User: The target is a phosphopantetheine-containing protein from Gammaproteobacteria.

Target sequence: MHKHEFIALVEDFMDIKLTESAMSMQLVDLEGWDSLHAVRLLSELEMLTGHPVPIPAFLKANTLGDIHRLATLEEAL

Starting nanobody, numbered sequentially along the chain: QVQLVESGGGLVQAGDSLRLSCAASGLTSSNNRMGWFRQAPGREREFVASISSRGLTFYGTDSVKGRFAISRDNAKNTMYLQMNSLKPEDTAVYYCAALDYSSSGLPYQYWGQGTQVTVSS

Predicted complex (target, then binder):
């Protein structure tokens, strides 16, 4: 999944507008972000990539970029 | 109360095209995603394609990508799947589904009853 596609997915998911700098944005600074949003995003990424994202690594993510790397690295592994 | 109704399925020959429609009623959120899933007998349900209210599209496999095209008309609250170059392997019940991002439900919360697509060789 390309960075541009990931950002657009998060914009839909959170109903917000983002820029490419959003990849370094802290999740705690993302207004409205909570455990439900995390589970929904994880579920959608697993469906789109065709493989599970490791929950322990997902829970340790601090930025949107961390989550994107998990979705792309799992495909490579 | 959200209801999804599929139409456009049928029996066709390999190489033919079909266009599926999914009419949504009660899906009033401006922020949602609609998708197509399919299930062949004895197989697990698989993701075919999805499109958000903003037009962001995803496709499930490379064999679907390039043959199928998803679109939607937000004014009609209707999603379409144009299926070209159909193969016997595309034979399945095709389900419309919707994900309302403003709802508290997990993945796709709403499902239609399905429409049968049968492709004979």
């Amino acid at each position: 999944m390309h960075k541009h596609e990931f950002i657009a997915l998060v914009e839909d998911f959170m109903d917000i507008k983002l820029t490419e700098s959003a990849m370094s944005m802290q999740l705690v600074d993302l207004e409205g972000w909570d455990s439900l949003h995390a589970v929904r995003l994880l579920s959608e990424l697993e469906m789109l990539t065709g493989h599970p994202v490791p929950i322990p690594a997902f829970l340790k993510a601090n930025t949107l970029g961390d989550i994107h790397r998990l979705a792309t690295l799992e495909e490579a592994l | 109360q959200v209801q999804l109704v599929e139409s456009g399925g049928g029996l066709v020959q390999a190489g033919d095209s079909l266009r599926l429609s999914c009419a949504a009623s009660g899906l009033t959120s401006s922020n949602n995603r609609m998708g197509w899933f399919r299930q062949a007998p004895g197989r697990e349900r698989e993701f075919v394609a999805s499109i958000s209210s903003r037009g962001l599209t995803f496709y499930g496999t490379d064999s679907v990508k390039g043959r199928f095209a998803i679109s939607r008309d937000n004014a009609k609250n209707t999603m379409y799947l144009q299926m070209n170059s159909l193969k016997p392997e595309d034979t399945a019940v095709y389900y419309c589904a919707a994900l309302d991002y403003s709802s508290s439900g997990l993945p796709y919360q709403y499902w239609g009853q399905g429409t049968q697509v049968t492709v004979s060789s």

All structures and effects on binding here come from computed models of the complex, not from measurements.

In the binder's CDR3, Y101 lies against target D12 and F13, and hydrogen bonds to E44 and, through its backbone, R40. What does Y101->E do?

Model: Predicted affinity decreases, so the starting design remains the template. The variant has no reliable placement on the target. Glutamate probably suffers from both losing the ring and bringing negative charge near target D12 and E44.

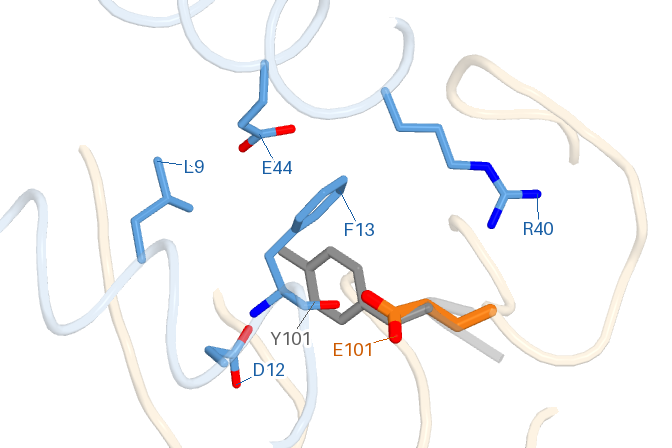
Y101->E near target L9, D12, F13, R40 and E44, with the old side chain gray, the new one orange and target residues blue. Only one of the repeated predictions is pictured each time, with dashes for its possible hydrogen bonds; some don't hold up in repeat predictions, and the text doesn't count them.

User: Binder G105, also in CDR3, makes a backbone hydrogen bond to target R40. What about G105->R?

Model: Predicted binding is essentially unchanged, and glycine stays. The arginine only grazes target R40. Binder Y101 gains a hydrogen bond to target D12, while salt bridges from binder R33 to target E44 and binder R54 to target D12 disappear. The long, flexible side chain seems to be accommodated without adding anything.

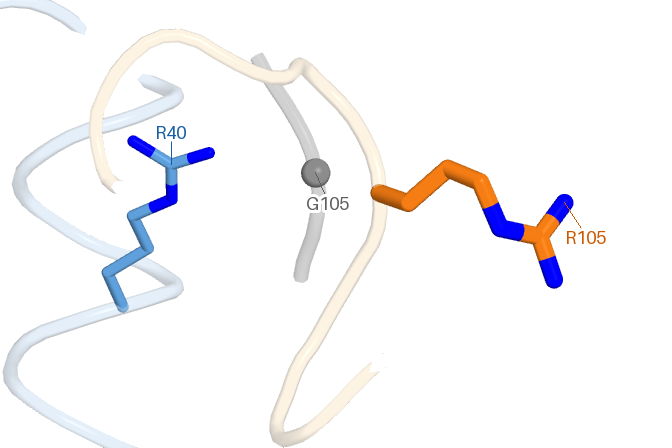
G105->R beside target R40.

User: In CDR2, binder L56 rests on target A8 and L9. How does L56->V fare?

Model: It performs about as well as the template in silico and is not adopted. Valine still reaches target A8, though not L9, and CDR3 gains some packing against target R40 and E44. A shorter hydrophobic side chain appears sufficient here.

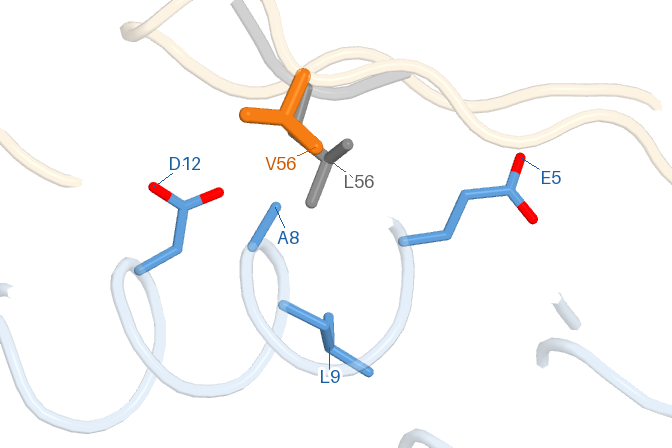
L56->V with target E5, A8, L9 and D12.

User: Nearby, binder F58 covers target M1, L9 and L48. What happens with F58->I?

Model: This is a better predicted binder and becomes the template. Isoleucine contacts target M1, E5 and L9. In CDR3, binder L99 and P107 now meet target E44, and binder L106 meets target R40, although binder R54 loses a hydrogen bond to the target E11 backbone. The smaller side chain may let the nanobody settle more closely while keeping a hydrophobic contact.

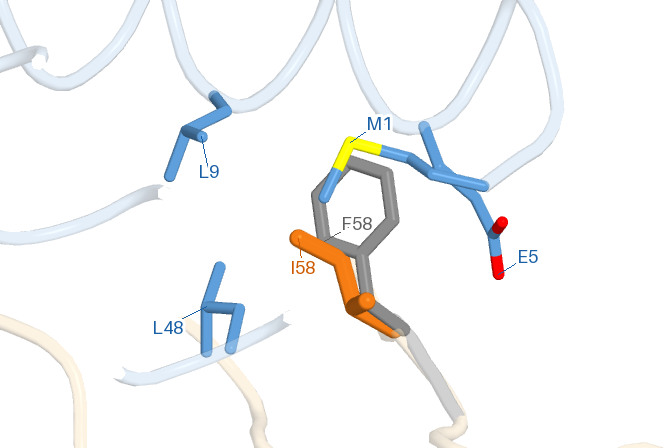
F58->I with target M1, E5, L9 and L48, the old binder overlaid on the new pose.

User: Binder L99 in CDR3 now leans on target E44. What does L99->K do?

Model: It is predicted to weaken binding, so leucine stays. Lysine forms a salt bridge with target E44, but binder Y101 loses its hydrogen bond to that residue, and binder G105 and L106 lose their contacts with target R40. The new charge pair apparently costs the surrounding loop more than it provides.

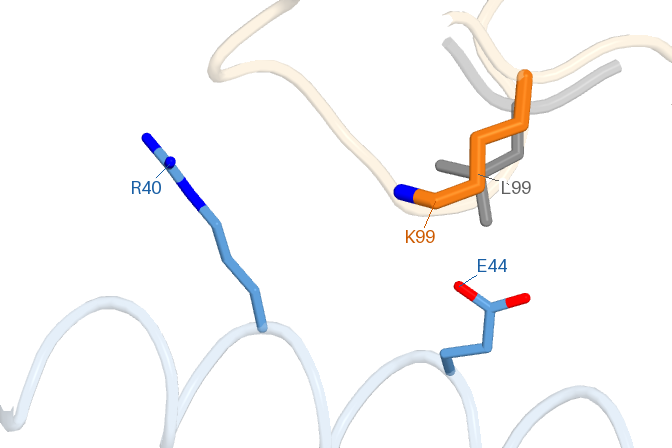
L99->K with target R40 and E44.

User: In this template, binder L56 sits against target A8. And L56->Y?

Model: Predicted affinity holds level, and the template is unchanged. Tyrosine lies on target A8 just as leucine does. Since valine is tolerated too, this position seems to need little beyond some nonpolar surface.

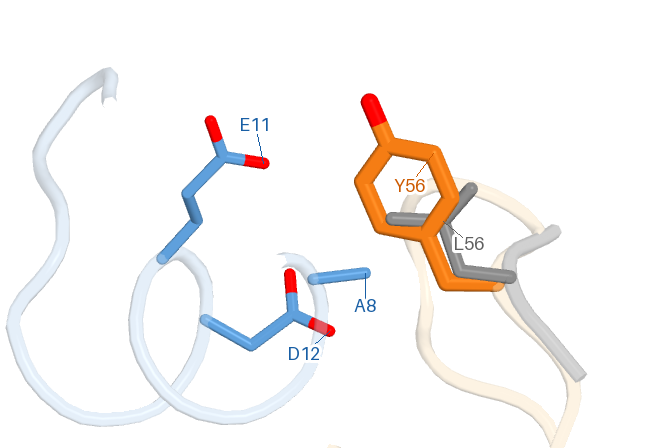
L56->Y with target A8, E11 and D12.

User: Binder Y108 in CDR3 contacts target M47. What comes of Y108->Q?

Model: The variant underperforms in silico and is set aside. Glutamine makes no lasting contact with the target, and the pose shifts. Contacts with target D12 are reshuffled, with binder N31 and Y101 letting go and binder L56 moving in. A polar amide is probably a poor substitute for a ring against methionine.

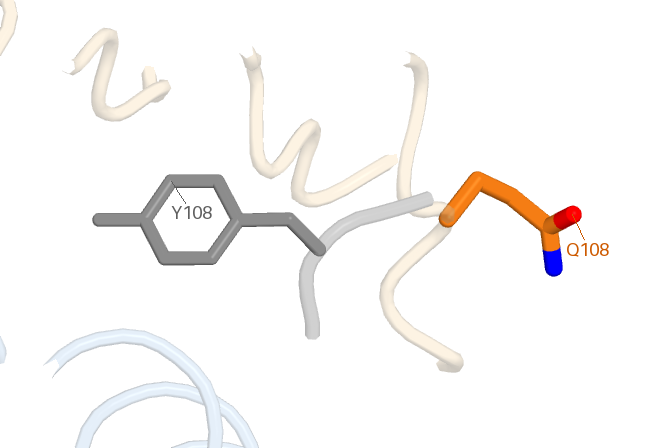
Y108->Q, with the old binder overlaid on the new pose and no target residue near enough to draw.

User: Its neighbor, binder P107, sits against target S43 and E44. What about P107->H?

Model: Predicted affinity drops sharply, and proline stays. The model cannot place this variant with confidence. Proline is compact and restricts the backbone, so histidine may both crowd the target helix and loosen CDR3.

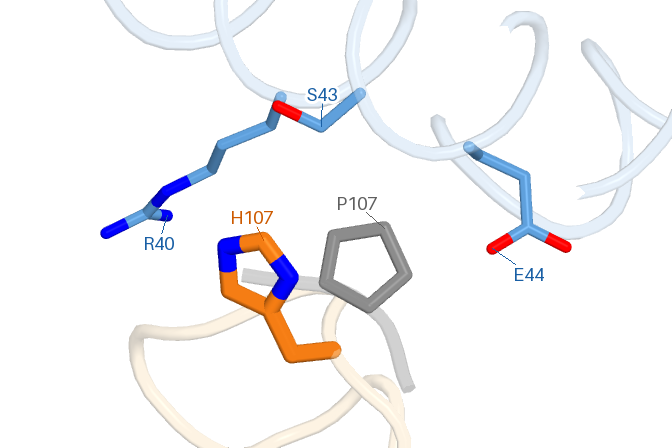
P107->H with target R40, S43 and E44.

User: Binder S52 in CDR2 hydrogen bonds to target D12. How does S52->D do?

Model: It is a much poorer predicted binder and is not kept. No dependable binding arrangement emerges. The likely cause is that a hydrogen bond donor gives way to a carboxylate, which would repel target D12.

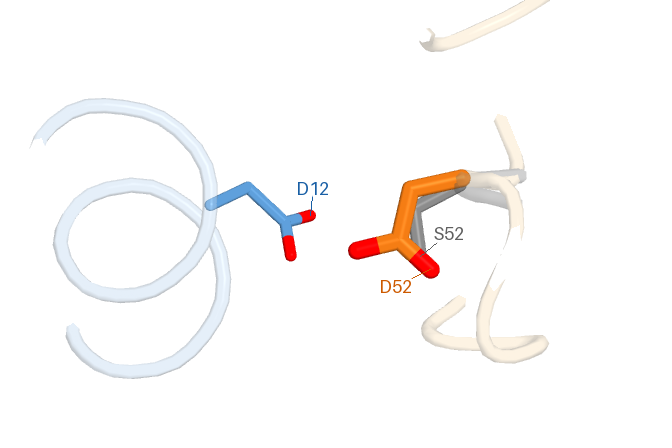
S52->D beside target D12, the variant overlaid on the template's pose.

User: Binder R54, in the same loop, forms a salt bridge with target D12. What does R54->Y do?

Model: Binding is predicted to weaken, so the template stands. Tyrosine only brushes target D12 and D15. The lost charge could matter, or the bulky ring could fit poorly, and this round alone cannot separate the two.

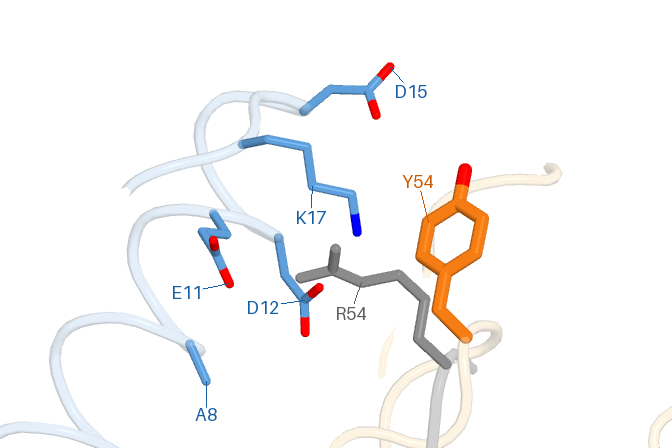
R54->Y with target A8, E11, D12, D15 and K17.

User: In CDR1, binder R33 also pairs with target D12. What happens with R33->E?

Model: This replacement underperforms badly in silico and is dropped. The nanobody has no convincing position on the target. Reversing the charge probably turns attraction into repulsion, with target D12 and E44 both nearby.

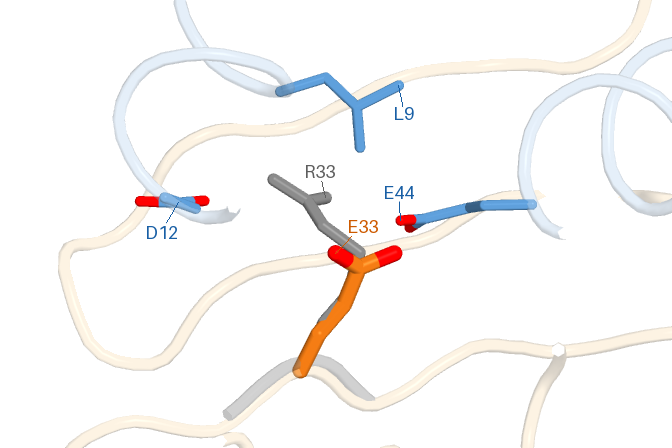
R33->E with target L9, D12 and E44, the variant overlaid on the template's pose.

User: Back at binder R54 and its salt bridge to target D12, what about R54->T?

Model: There is no appreciable change in predicted affinity, and arginine stays. Threonine makes no consistent target contact, so the salt bridge looks dispensable. That suggests tyrosine's difficulty comes from its size or shape more than from the missing charge.

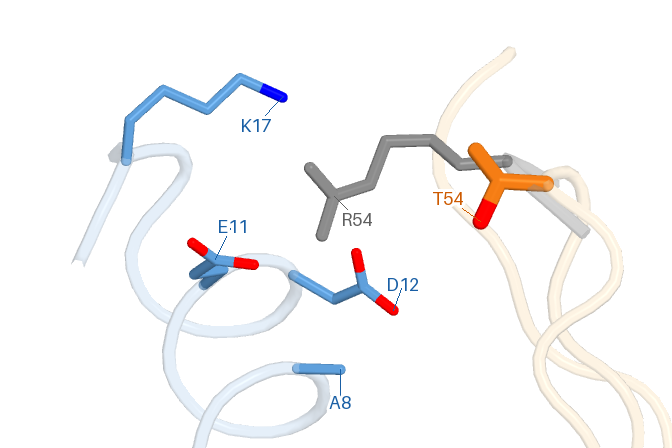
R54->T with target A8, E11, D12 and K17.

User: Binder P107 still lies on target S43 and E44. How does P107->K fare?

Model: It is predicted to weaken binding greatly and is not carried forward. As with histidine, the placement is unreliable. Any attraction between lysine and target E44 apparently fails to make up for proline's compactness and rigidity.

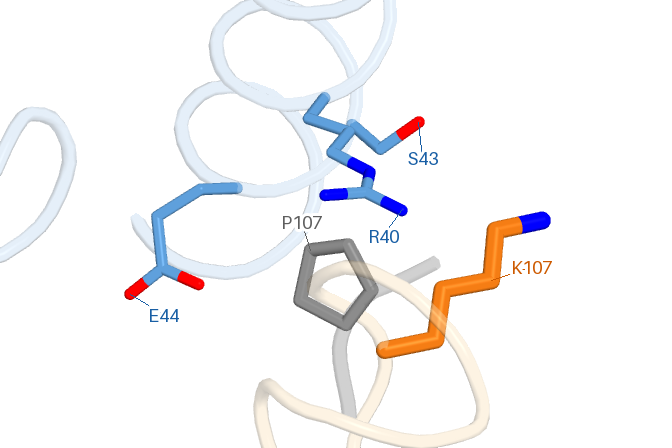
P107->K with target R40, S43 and E44.

User: Binder Q109 in CDR3 has only a glancing contact with target R40. What does Q109->M do?

Model: Predicted affinity increases substantially, and this becomes the template, retaining I58. Methionine nestles against target M47 and the pose shifts. Binder R33 now also contacts target M47, and the binder N31 backbone hydrogen bonds to target R40. Binder N31 and Y101 give up contacts with target D12, while binder R54 trades its salt bridge there for a hydrogen bond to that residue's backbone. A flexible nonpolar side chain plausibly suits target M47, though the wider rearrangement may supply part of the gain.

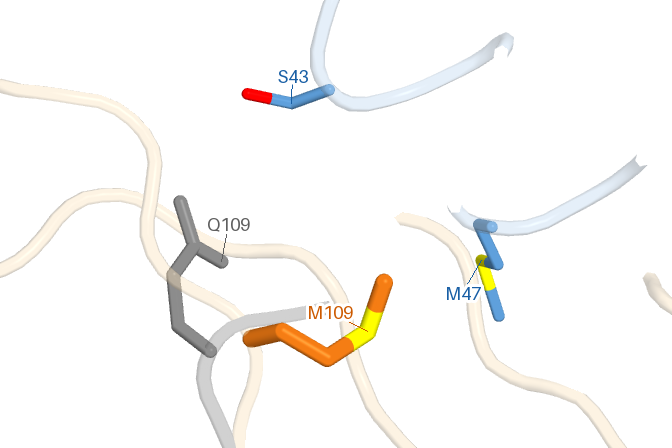
Q109->M with target S43 and M47, the old binder overlaid on the new pose.

User: In this pose, binder G105 just skims target L36. What about G105->I?

Model: The result is a far poorer predicted binder, so glycine stays. Isoleucine only grazes target L36 and V39, and binder N31 loses its hydrogen bond to target R40. Arginine is tolerated here in the starting design, so size alone is an unlikely explanation. Branching next to the backbone may strain the loop, or the new pose may be less forgiving.

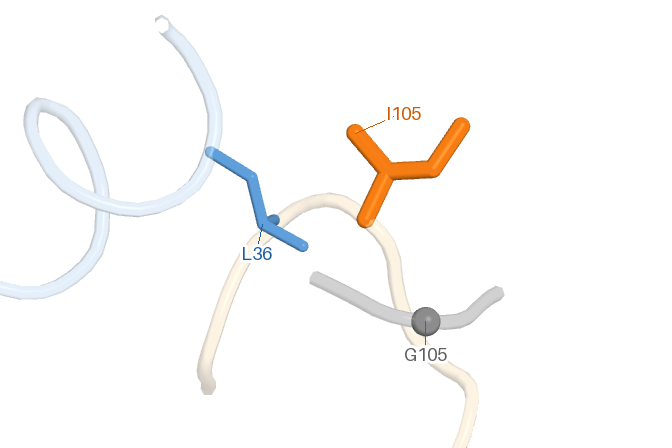
G105->I beside target L36.

User: Binder A97, at the base of CDR3, lightly touches target M47. And A97->T?

Model: Predicted affinity falls, leaving the template as it is. Threonine touches target M47 just as lightly, while binder I58 loses contact with target L9. The local contacts do not explain the decline.

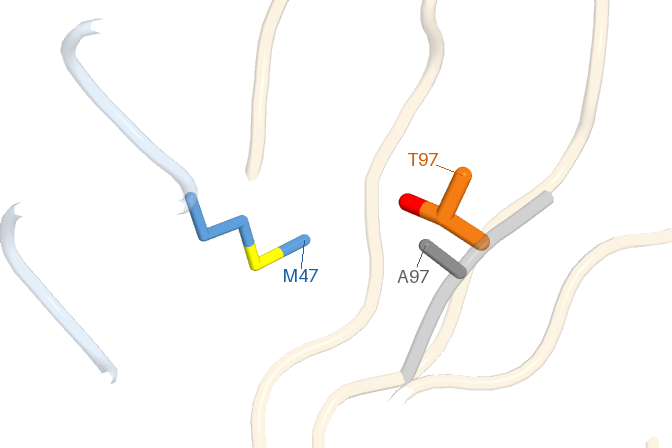
A97->T beside target M47.

User: Binder P107 now rests on target V39 and R40. What does P107->V do?

Model: It underperforms the template in silico and is not adopted. Valine contacts target S43 instead. The loss is milder than with histidine or lysine, although those are compared with an earlier template. All three results fit a preference for proline's small, rigid ring.

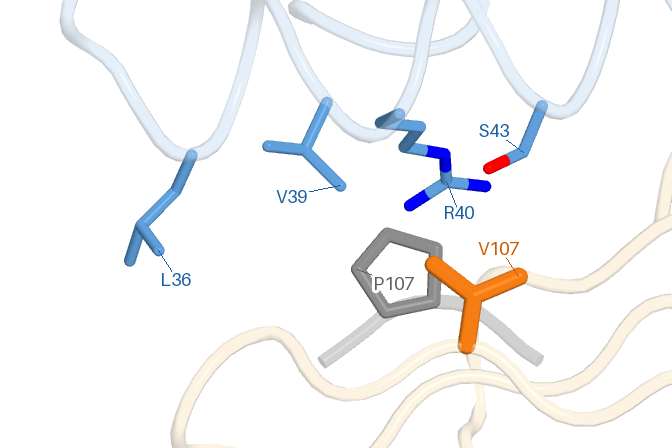
P107->V with target L36, V39, R40 and S43.

User: Binder Y59 in CDR2 makes marginal contact with target E5. How does Y59->L do?

Model: It is about equal to the template as a predicted binder, and tyrosine stays. Leucine has no persistent target contact, which suggests that this position contributes little to the interface.

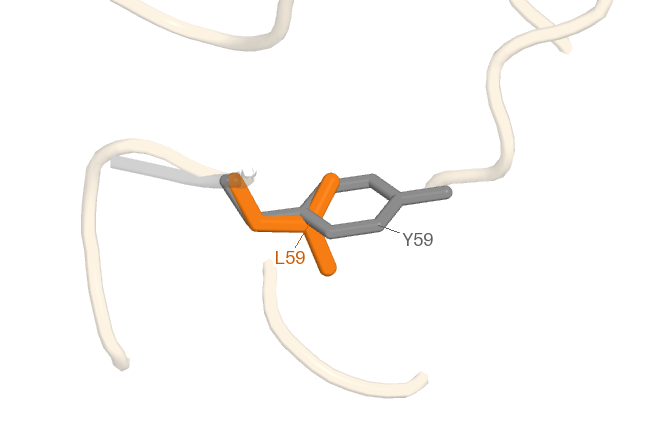
Y59->L, with no target residue near enough to draw.

User: Binder R33 now forms salt bridges with target D12 and E44 and lies against M47. What happens with R33->H?

Model: Binding is predicted to weaken, so arginine stays. Histidine touches and hydrogen bonds to target E44, but both salt bridges and the M47 contact are gone. Being shorter and mostly uncharged, it probably cannot span the two acids. Together with the glutamate result, this points to a need for reach and positive charge.

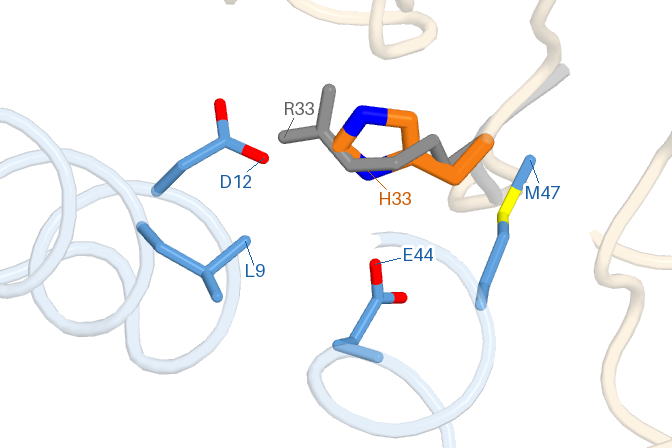
R33->H with target L9, D12, E44 and M47.

User: Which design is best overall, and what does this target want from a binder?

Model: The best carries F58->I and Q109->M. It is a far better predicted binder than the starting design, though its modelled interface is only moderately confident.

Final sequence: QVQLVESGGGLVQAGDSLRLSCAASGLTSSNNRMGWFRQAPGREREFVASISSRGLTIYGTDSVKGRFAISRDNAKNTMYLQMNSLKPEDTAVYYCAALDYSSSGLPYMYWGQGTQVTVSS

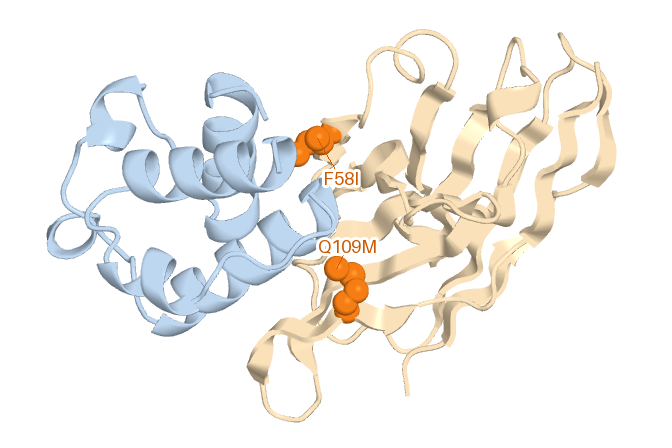
The whole final complex, with the target pale blue, the binder pale orange and side chains that differ from the start shown as orange spheres.

The predictions favor a binder that complements the acidic pair D12 and E44 on the target's helices. Binder R33 bridges both, and binder S52 offers a small, neutral hydrogen bond donor to D12. Acidic side chains at binder positions 33, 52 and 101 are all disfavored. Extra positive charge is no general solution, since lysine at binder 99 lowers predicted affinity despite forming a salt bridge.

They also favor nonpolar cover for target L9, M47 and L48. In the final model, binder I58 meets target L9 and L48, and binder M109 meets target M47. Framework residues F47 and F37 add contacts with target L48 and M47, respectively, though neither is varied here.

Along the target stretch from V39 to E44, the predictions favor keeping binder L99, Y101 and especially P107. Elsewhere in CDR3, they argue against isoleucine at 105, threonine at 97 and, in the earlier pose, glutamine at 108. Binder positions 56 and 59 tolerate the replacements tried, while 54 accepts a small threonine more readily than a bulky tyrosine.